The target is the protein with UniProt accession F1RD40, or a domain of it.

Target sequence: FNISVQSGYEAISQELCVVTCLKDLTSVVDIKTSSRPAMIGSLTDGSTETFWESGDEDKNKTKSITISCVKGINASYVSVHVDNSRDIGNKVTSMIFLCGKAVEDLCRIKQIDLDSRHMGWVTSELPGGDHHVIKIELKGPENTLRVRQVKVLGWKEGESIKIAGQISASVAQQKNCEA

Starting antibody Fv, with heavy chain (HC) and light chain (LC) each numbered sequentially: VH: QVQLVQSGAEVKKPGASVKVSCKASGYTFTSYDIHWVRQATGQGLEWMGWMNPYSGMTYYAQKFQGRVTMTRNTSISTAYMELSSLRSEDTAVYYCARDGFDYPYFDYWGQGTTVTVSS VL: QSVLTQPPSVSAAPGQKVTISCSGSSSNIGDKWVHWYQQLPGTAPKLLIYDNNRRPSGIPDRFSGSKSGTSATLGITGLQTGDEADYYCGTWDSSLSEGVVFGGGTKLTVL

Predicted structure:
């Protein structure tokens, strides 16, 4: 049984066993918004029916979501869900992803532009290394904008990759990924 | 270390203008907005507005709209606040303050500039 | 005059605990980040608590902040004579005159 021979086995490969060790770390990171902190719960409640809407305190300023990780938390991906088809007056048409050791040391990772009807997740892979802060700068044509979910995927130091062994068993079981 | 150093005390007559300077050091001046806050003797704090040193964009509190101008000179890392048509009610200590990188808190303050408007 | 309401004064003995309240509305505290500033006599204000409950570097953990509904609270334990100061809450207000607002201030006396 060989992972390379199973590469056509798209959902379950040796490398996907490692990927199934990625966890949703959103509940253990600190999330700040540039405005309306009372609505932060809408970003992390697991629902795309709720939203955070930026406030007038950052009207004419950069709108942002800032994620801070304590030691031992290793973020690998950050994902942001927007729905420009529903949020007609509050669209997000651009996201800039930054990371660094601290807010004052942020480096730009990438910019992703969205069309005016985009609905879904926008994901950025984070560079490896010693970063503790992720910032997402948000732009749109209106003075306010909406984001419906944020997710942080990664791993905690000291957690085993025991799932890789269980994935090997699930490959022997066909179709089942035993996590 | 972050420091905001303001110009010295001013005595003005009613109807005049005053321009207070705020020199920043210890950080990248253009990366943080500068706010101006005043405090009359024995009174609380009153916000006047903010200025973005990178772009020069400003936002003024409604009360001061039309009388206040906030500017900067990036080559010397200095912010300015000018208040015109002074009245005795404008007698106060005027502070510059840097907002935090994630607006809206003021993490560093200047020492204050006393402006006295005597009739 | 102040959109945010604070008691004018509080007092307690050294070593004791005090809380300072800041009452606002849904257009400010209920919807926005709340910050606290300490102003020692004859000095500029200094950031004490930001983003409701966070301490900047150099502020000891005997200072704490919390927020519930439209009210915020500054807590100070282990009072010292050096804590004698004026304390201000501050936040953004979205009502008619959109901008930063401060409470009227609370004078803390350590007896």
């Amino acid at each position: 049984f060989n992972i390379s021979v199973q590469s056509g086995y798209e959902a379950i490969s040796q490398e996907l066993c490692v990927v199934t060790c990625l966890k949703d770390l959103t509940s253990v990171v600190d999330i700040k918004t540039s405005s309306r902190p009372a609505m932060i719960g809408s970003l992390t409640d697991g629902s795309t029916e709720t939203f955070w809407e930026s406030g007038d305190e950052d009207k004419n300023k950069t709108k942002s979501i800032t994620i801070s990780c304590v030691k031992g938390i290793n973020a690998s991906y950050v994902s942001v869900h927007v729905d420009n088809s529903r949020d007609i007056g509050n669209k997000v048409t651009s996201m800039i992803f930054l990371c660094g050791k601290a807010v004052e040391d942020l480096c730009r990772i990438k910019q992703i532009d969205l069309d005016s009807r985009h609905m879904g997740w926008v994901t950025s892979e984070l560079p490896g290394g010693d970063h503790h802060v992720i910032k997402i700068e948000l732009k749109g044509p209106e003075n306010t904008l909406r984001v419906r979910q944020v997710k942080v995927l990664g791993w905690k130091e000291g957690e085993s990759i025991k799932i890789a062994g269980q994935i090997s068993a699930s490959v022997a079981q066909q179709k089942n990924c035993e996590a | 270390q972050v420091q905001l150093v303001q110009s010295g005390a001013e005595v003005k007559k009613p109807g005049a203008s005053v321009k207070v300077s705020c020199k920043a050091s210890g950080y990248t001046f253009t990366s943080y907005d500068i706010h101006w806050v005043r405090q009359a003797t024995g009174q609380g704090l009153e916000w006047m507005g903010w200025m973005n040193p990178y772009s020069g964009m400003t936002y003024y509190a409604q009360k001061f709209q039309g009388r206040v101008t906030m500017t900067r000179n990036t080559s010397i890392s200095t912010a300015y606040m000018e208040l015109s048509s002074l009245r005795s009610e404008d007698t106060a200590v005027y502070y510059c303050a840097r907002d935090g990188f994630d607006y809206p808190y003021f993490d560093y303050w200047g020492q204050g500039t006393t402006v006295t408007v005597s009739s | 005059q102040s959109v945010l309401t604070q008691p004018p004064s509080v007092s307690a003995a050294p070593g004791q605990k005090v809380t300072i309240s800041c009452s606002g509305s849904s257009s400010n505290i209920g919807d926005k980040w709340v910050h606290w500033y300490q102003q020692l006599p004859g000095t500029a204000p200094k950031l004490l608590i930001y983003d409701n409950n966070r301490r900047p570097s150099g502020i000891p953990d005997r200072f704490s902040g919390s927020k519930s509904g439209t009210s915020a609270t500054l807590g100070i334990t282990g009072l010292q004579t050096g804590d004698e100061a004026d304390y201000y809450c501050g936040t953004w207000d979205s009502s008619l005159s959109e901008g930063v607002v401060f409470g009227g201030g609370t004078k803390l006396t350590v007896l």

Every structure and every effect on binding described here is computed, not measured.

The LC Y50W mutant is predicted to bind less tightly than the starting design, which remains the running best. LC Y50, in CDR-L2, only grazes target K32, and the tryptophan finds no lasting contact. The HC gains a few contacts, but the neighbouring LC D51 loses its salt bridge to target K32, and LC W92 its hydrogen bond to target D56. The larger ring may disturb its surroundings without contributing anything itself.

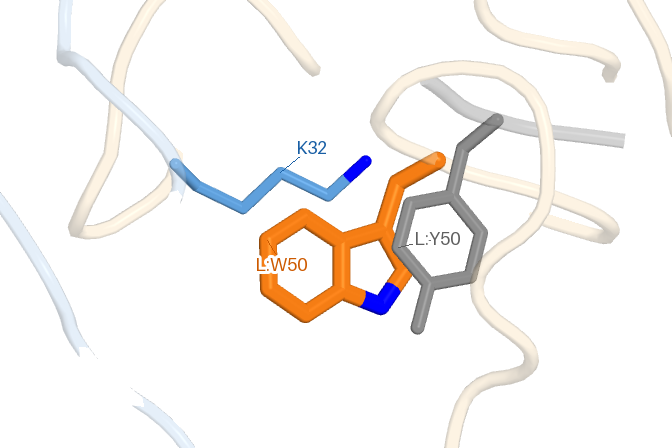
LC Y50W beside target K32, with the old side chain in gray, the new one in orange and the target in blue. Here and below, any dashes link polar atoms that lie close in one sampled model; only those that persist from model to model count as bonds in the text.

For LC K32S, the computed verdict is a large loss of binding. LC K32, in CDR-L1, forms salt bridges with target D56 and E57 and rests against the latter. With serine, the binder cannot be placed reliably on the target. A long, positive side chain at this acidic pair appears to be worth far more than any repulsion from nearby target R36.

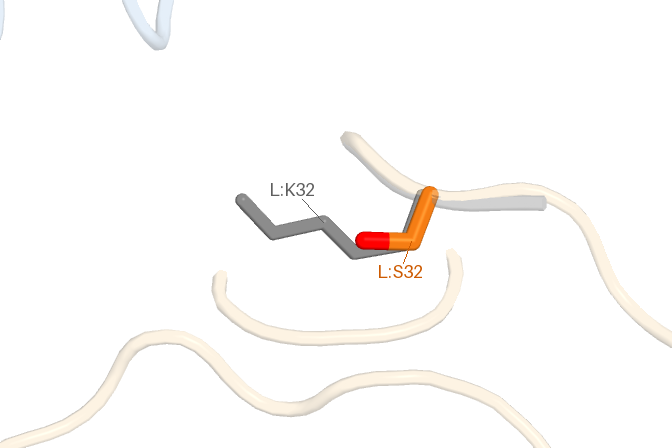
LC K32S, with the previous binder superimposed on the new pose.

For the LC W33L mutant, binding is expected to deteriorate sharply. This framework tryptophan lies against target K32, P37 and I40 and hydrogen-bonds to the backbone of target T33. The leucine mutant has no well-defined binding mode. Leucine is hydrophobic but has neither a flat ring nor a polar group, which suggests that hydrophobicity alone is insufficient here.

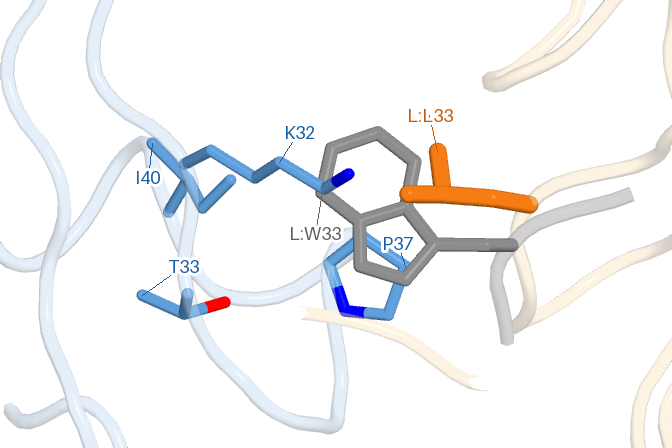
LC W33L with target K32, T33, P37 and I40.

The predicted effect of HC F101A + LC D51S on binding, judged against the running best, is a large reduction. HC F101, in CDR-H3, contacts target V103 and K135, while LC D51, in CDR-L2, forms a salt bridge with target K32. The replacements remove an aromatic surface and a negative charge together, and no dependable complex results. The loss cannot be assigned to either one alone.

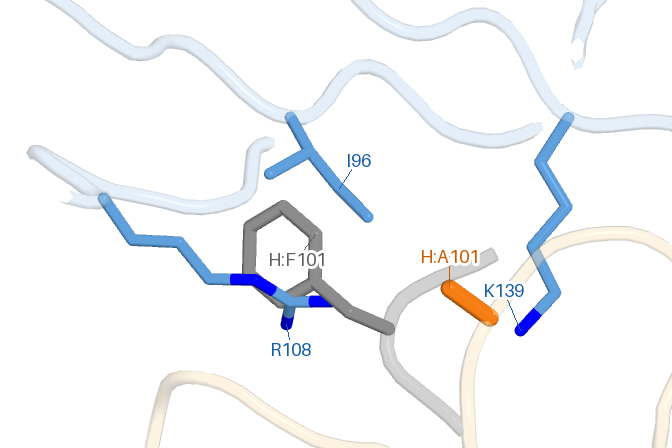
HC F101A with target I96, R108 and K139, the previous binder superimposed on the new pose.

With HC M57E, the modelled hold on the target is neither tighter nor looser, and the starting design stays in place. HC M57, in CDR-H2, scarcely reaches target N60, whereas glutamate lies against it and forms a hydrogen bond. Other contacts shift, and LC W92 loses its hydrogen bond to target D56, so the gains and losses may cancel.

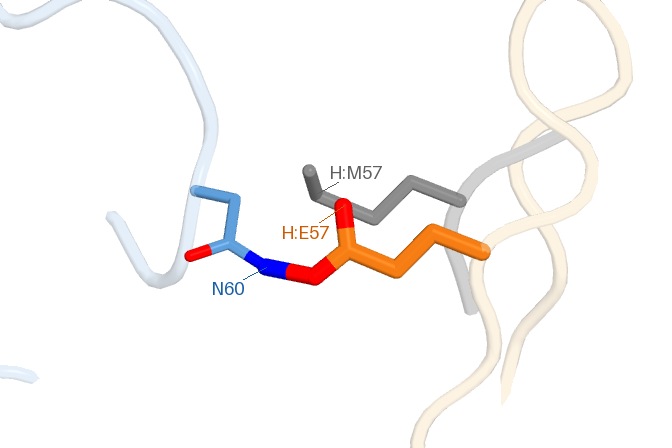
HC M57E beside target N60.

The HC M57D mutant is predicted to bind more tightly and becomes the running best. Where methionine brushes target N60, aspartate makes no consistent contact in this model. Elsewhere, HC W50 meets target N60, HC D102 hydrogen-bonds to target T66 and HC Y103 reaches target P37, while LC W33 loses its bond to the target backbone. Since glutamate brings no gain, negative charge alone is an unlikely cause. The shorter side chain may help its neighbours settle, but its own contacts do not explain the result.

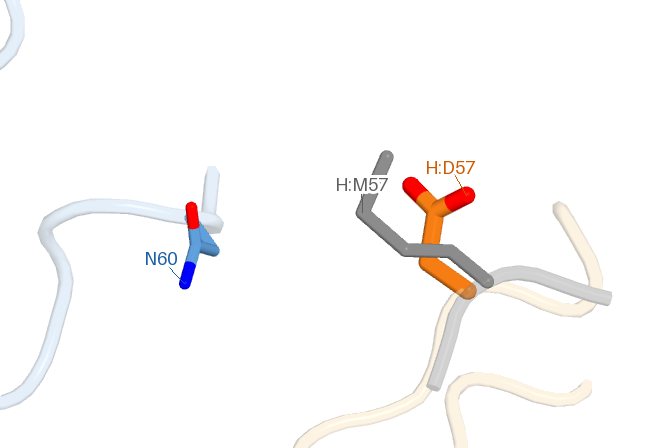
HC M57D beside target N60.

For LC W92K, the computed verdict is a severe loss of binding. LC W92, in CDR-L3, covers target D56 and E57 and donates a hydrogen bond to the former. The lysine mutant yields no trustworthy placement. Although a positive charge might seem suited to this acidic pair, it apparently cannot substitute for the broad, rigid indole ring.

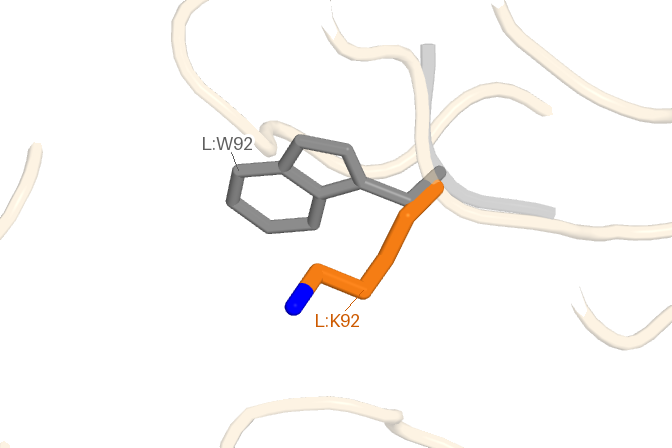
LC W92K, with the previous binder overlaid on the new pose.

For the LC R54Y mutant, binding is expected to persist about unchanged, and the replacement is not kept. LC R54, in CDR-L2, forms a salt bridge with target D30. Tyrosine hydrogen-bonds to that residue instead and leans on target K32. CDR-H3 gains contacts with target T33 and E104 and gives up others with target T66 and K135, in what seems an even exchange.

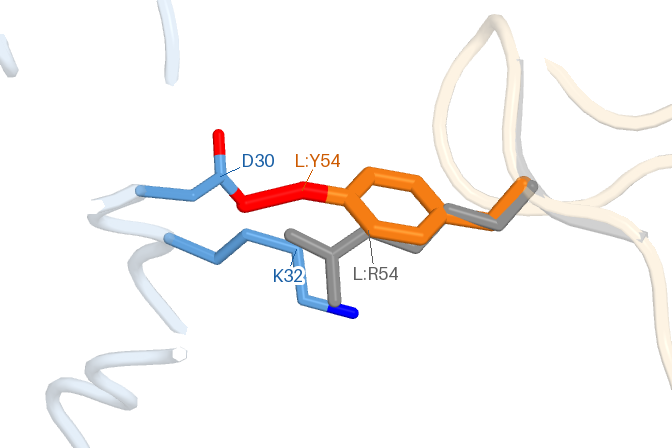
LC R54Y with target D30 and K32, the previous binder overlaid on the new pose.

The predicted effect of LC R54M on binding is neutral, leaving the running best as it is. Methionine gives up the salt bridge to target D30 and lies against target K32, with the same shifts elsewhere as tyrosine. The arginine's charge pair therefore appears replaceable when other contacts compensate.

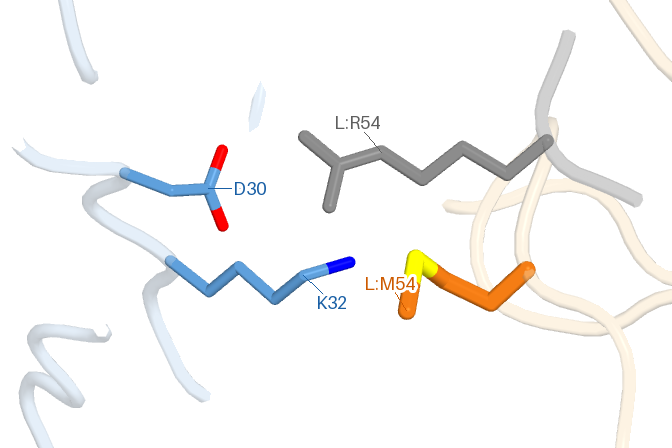
LC R54M with target D30 and K32.

With LC R54K, the modelled hold on the target is tighter, and the replacement joins HC M57D in the running best. Lysine keeps the salt bridge that arginine makes with target D30, and no other contact changes. Its smaller charged group may fit this site more easily, although the contacts themselves offer no explanation.

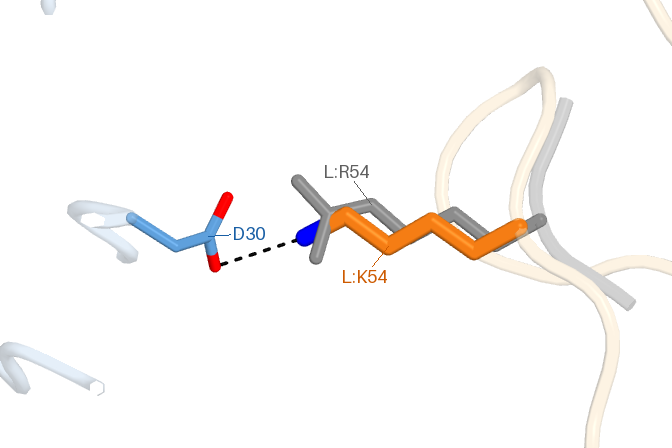
LC R54K beside target D30.

The LC W33E mutant is predicted to bind far less tightly than the running best. The tryptophan rests on target K32, P37 and I40, whereas with glutamate the binder's position is uncertain. A possible charge pair with target K32 does not rescue it. As with leucine, loss of the ring is a plausible cause, perhaps compounded by placing a carboxylate against nonpolar side chains.

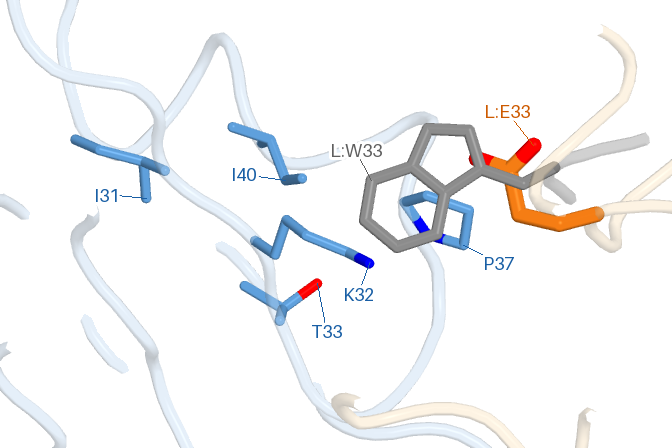
LC W33E with target I31, K32, T33, P37 and I40.

For LC W33Y, the computed verdict is a gain in binding, and the replacement is carried forward. Tyrosine retains the contacts with target K32 and P37 but no longer reaches target I40. LC D51 now lies against target K32, while HC F101 leaves target L106 and HC Y103 leaves target P37. Taken with the leucine and glutamate mutants, this suggests that the position needs an aromatic ring, and that the smaller ring of tyrosine is more easily accommodated.

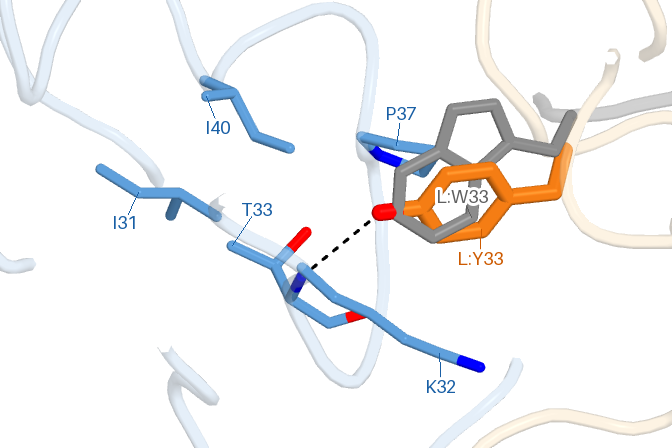
LC W33Y with target I31, K32, T33, P37 and I40.

For the HC F101D mutant, binding is expected to deteriorate, so phenylalanine stays. In the running best, HC F101 sits against target V103 and makes a backbone hydrogen bond with target K32. Aspartate only skims target K61 and V103, and the binder shifts. HC D33 switches its salt bridge from target K61 to K59, and HC D102 loses its bridge to target K135. Despite the surrounding lysines, this site seems to call for nonpolar bulk rather than another acid.

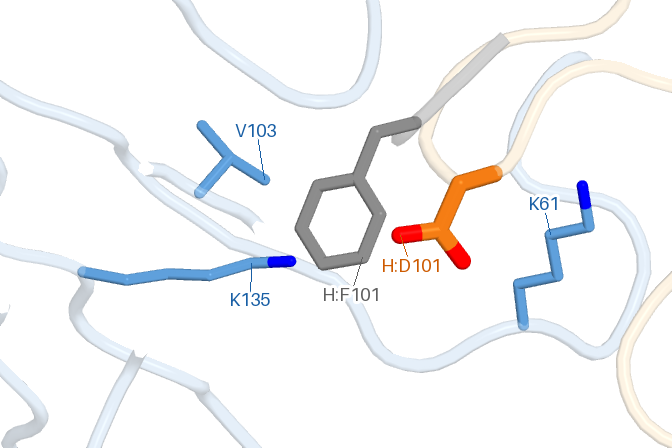
HC F101D with target K61, V103 and K135.

The predicted effect of HC D99E on binding is an improvement, and this mutant becomes the running best. HC D99, in CDR-H3, pairs with target K61 alone, whereas glutamate bridges both target K59 and K61, probably because its extra methylene extends its reach. HC D33 and W50 also engage target K59, which loses its salt bridge to LC E98.

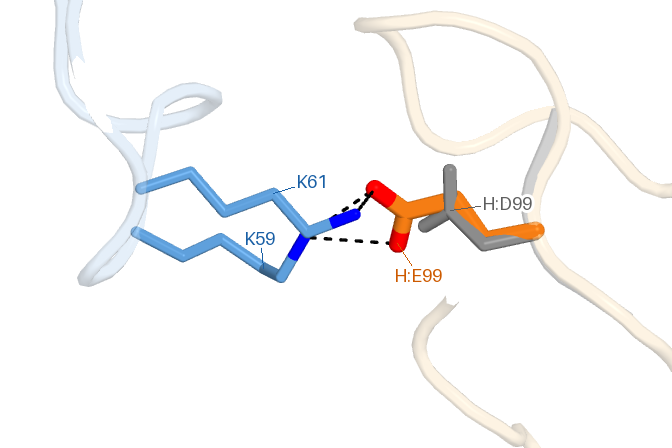
HC D99E with target K59 and K61.

With LC S94Y, the modelled hold on the target is about the same, and serine is retained. LC S94, in CDR-L3, hydrogen-bonds to target D56, with which tyrosine makes only glancing contact. A few packing contacts elsewhere also disappear. The serine's hydrogen bond therefore seems to contribute little.

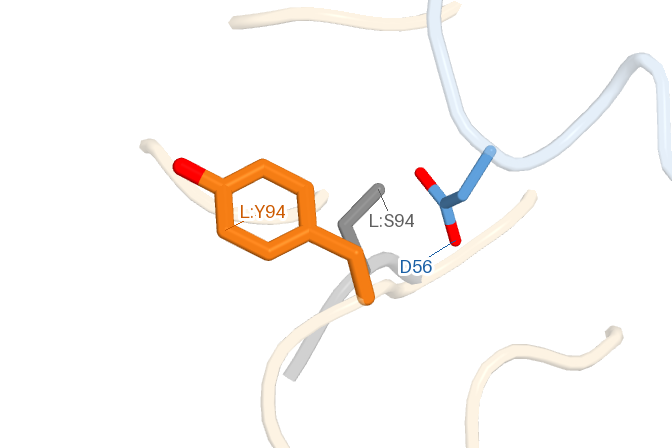
LC S94Y beside target D56.

The best design overall is HC M57D + HC D99E + LC W33Y + LC R54K. It ranks far above the starting design in predicted binding, and its interface is modelled with confidence.

Final sequence: VH: QVQLVQSGAEVKKPGASVKVSCKASGYTFTSYDIHWVRQATGQGLEWMGWMNPYSGDTYYAQKFQGRVTMTRNTSISTAYMELSSLRSEDTAVYYCAREGFDYPYFDYWGQGTTVTVSS VL: QSVLTQPPSVSAAPGQKVTISCSGSSSNIGDKYVHWYQQLPGTAPKLLIYDNNKRPSGIPDRFSGSKSGTSATLGITGLQTGDEADYYCGTWDSSLSEGVVFGGGTKLTVL

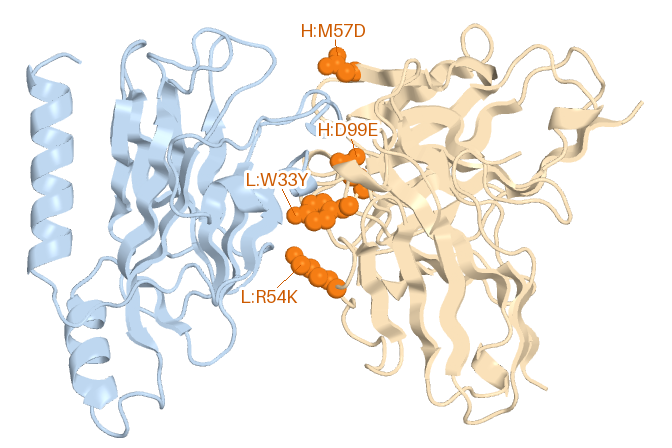
The whole final complex, with the target in pale blue, the binder in pale orange and the side chains that differ from the start as orange spheres.

The predictions favor a binder that combines aromatic packing with charges matched to each part of the target. The most sensitive positions tested are on the LC: K32 supplies a positive charge to target D56 and E57, W92 covers the same pair, and position 33 needs an aromatic ring against target K32 and P37, with tyrosine preferred to tryptophan. HC F101 adds a nonpolar anchor around target V103, L106 and K135.

Around these anchors, the size and shape of a charged side chain matter as well as its sign. Glutamate is favored at HC 99, where it reaches target K59 and K61, and lysine at LC 54, opposite target D30. Aspartate is favored at HC 57 and hydrogen-bonds to target N60 in the final model. LC 54 also accepts tyrosine or methionine about as well as arginine, and LC 94 tolerates tyrosine.

The predictions disfavor exchanging the aromatic anchors for charged residues, even where an opposite charge lies nearby. They also count against leucine at LC 33, shortening LC K32 to serine, enlarging LC Y50 to tryptophan, and removing the HC F101 ring and the LC D51 charge together.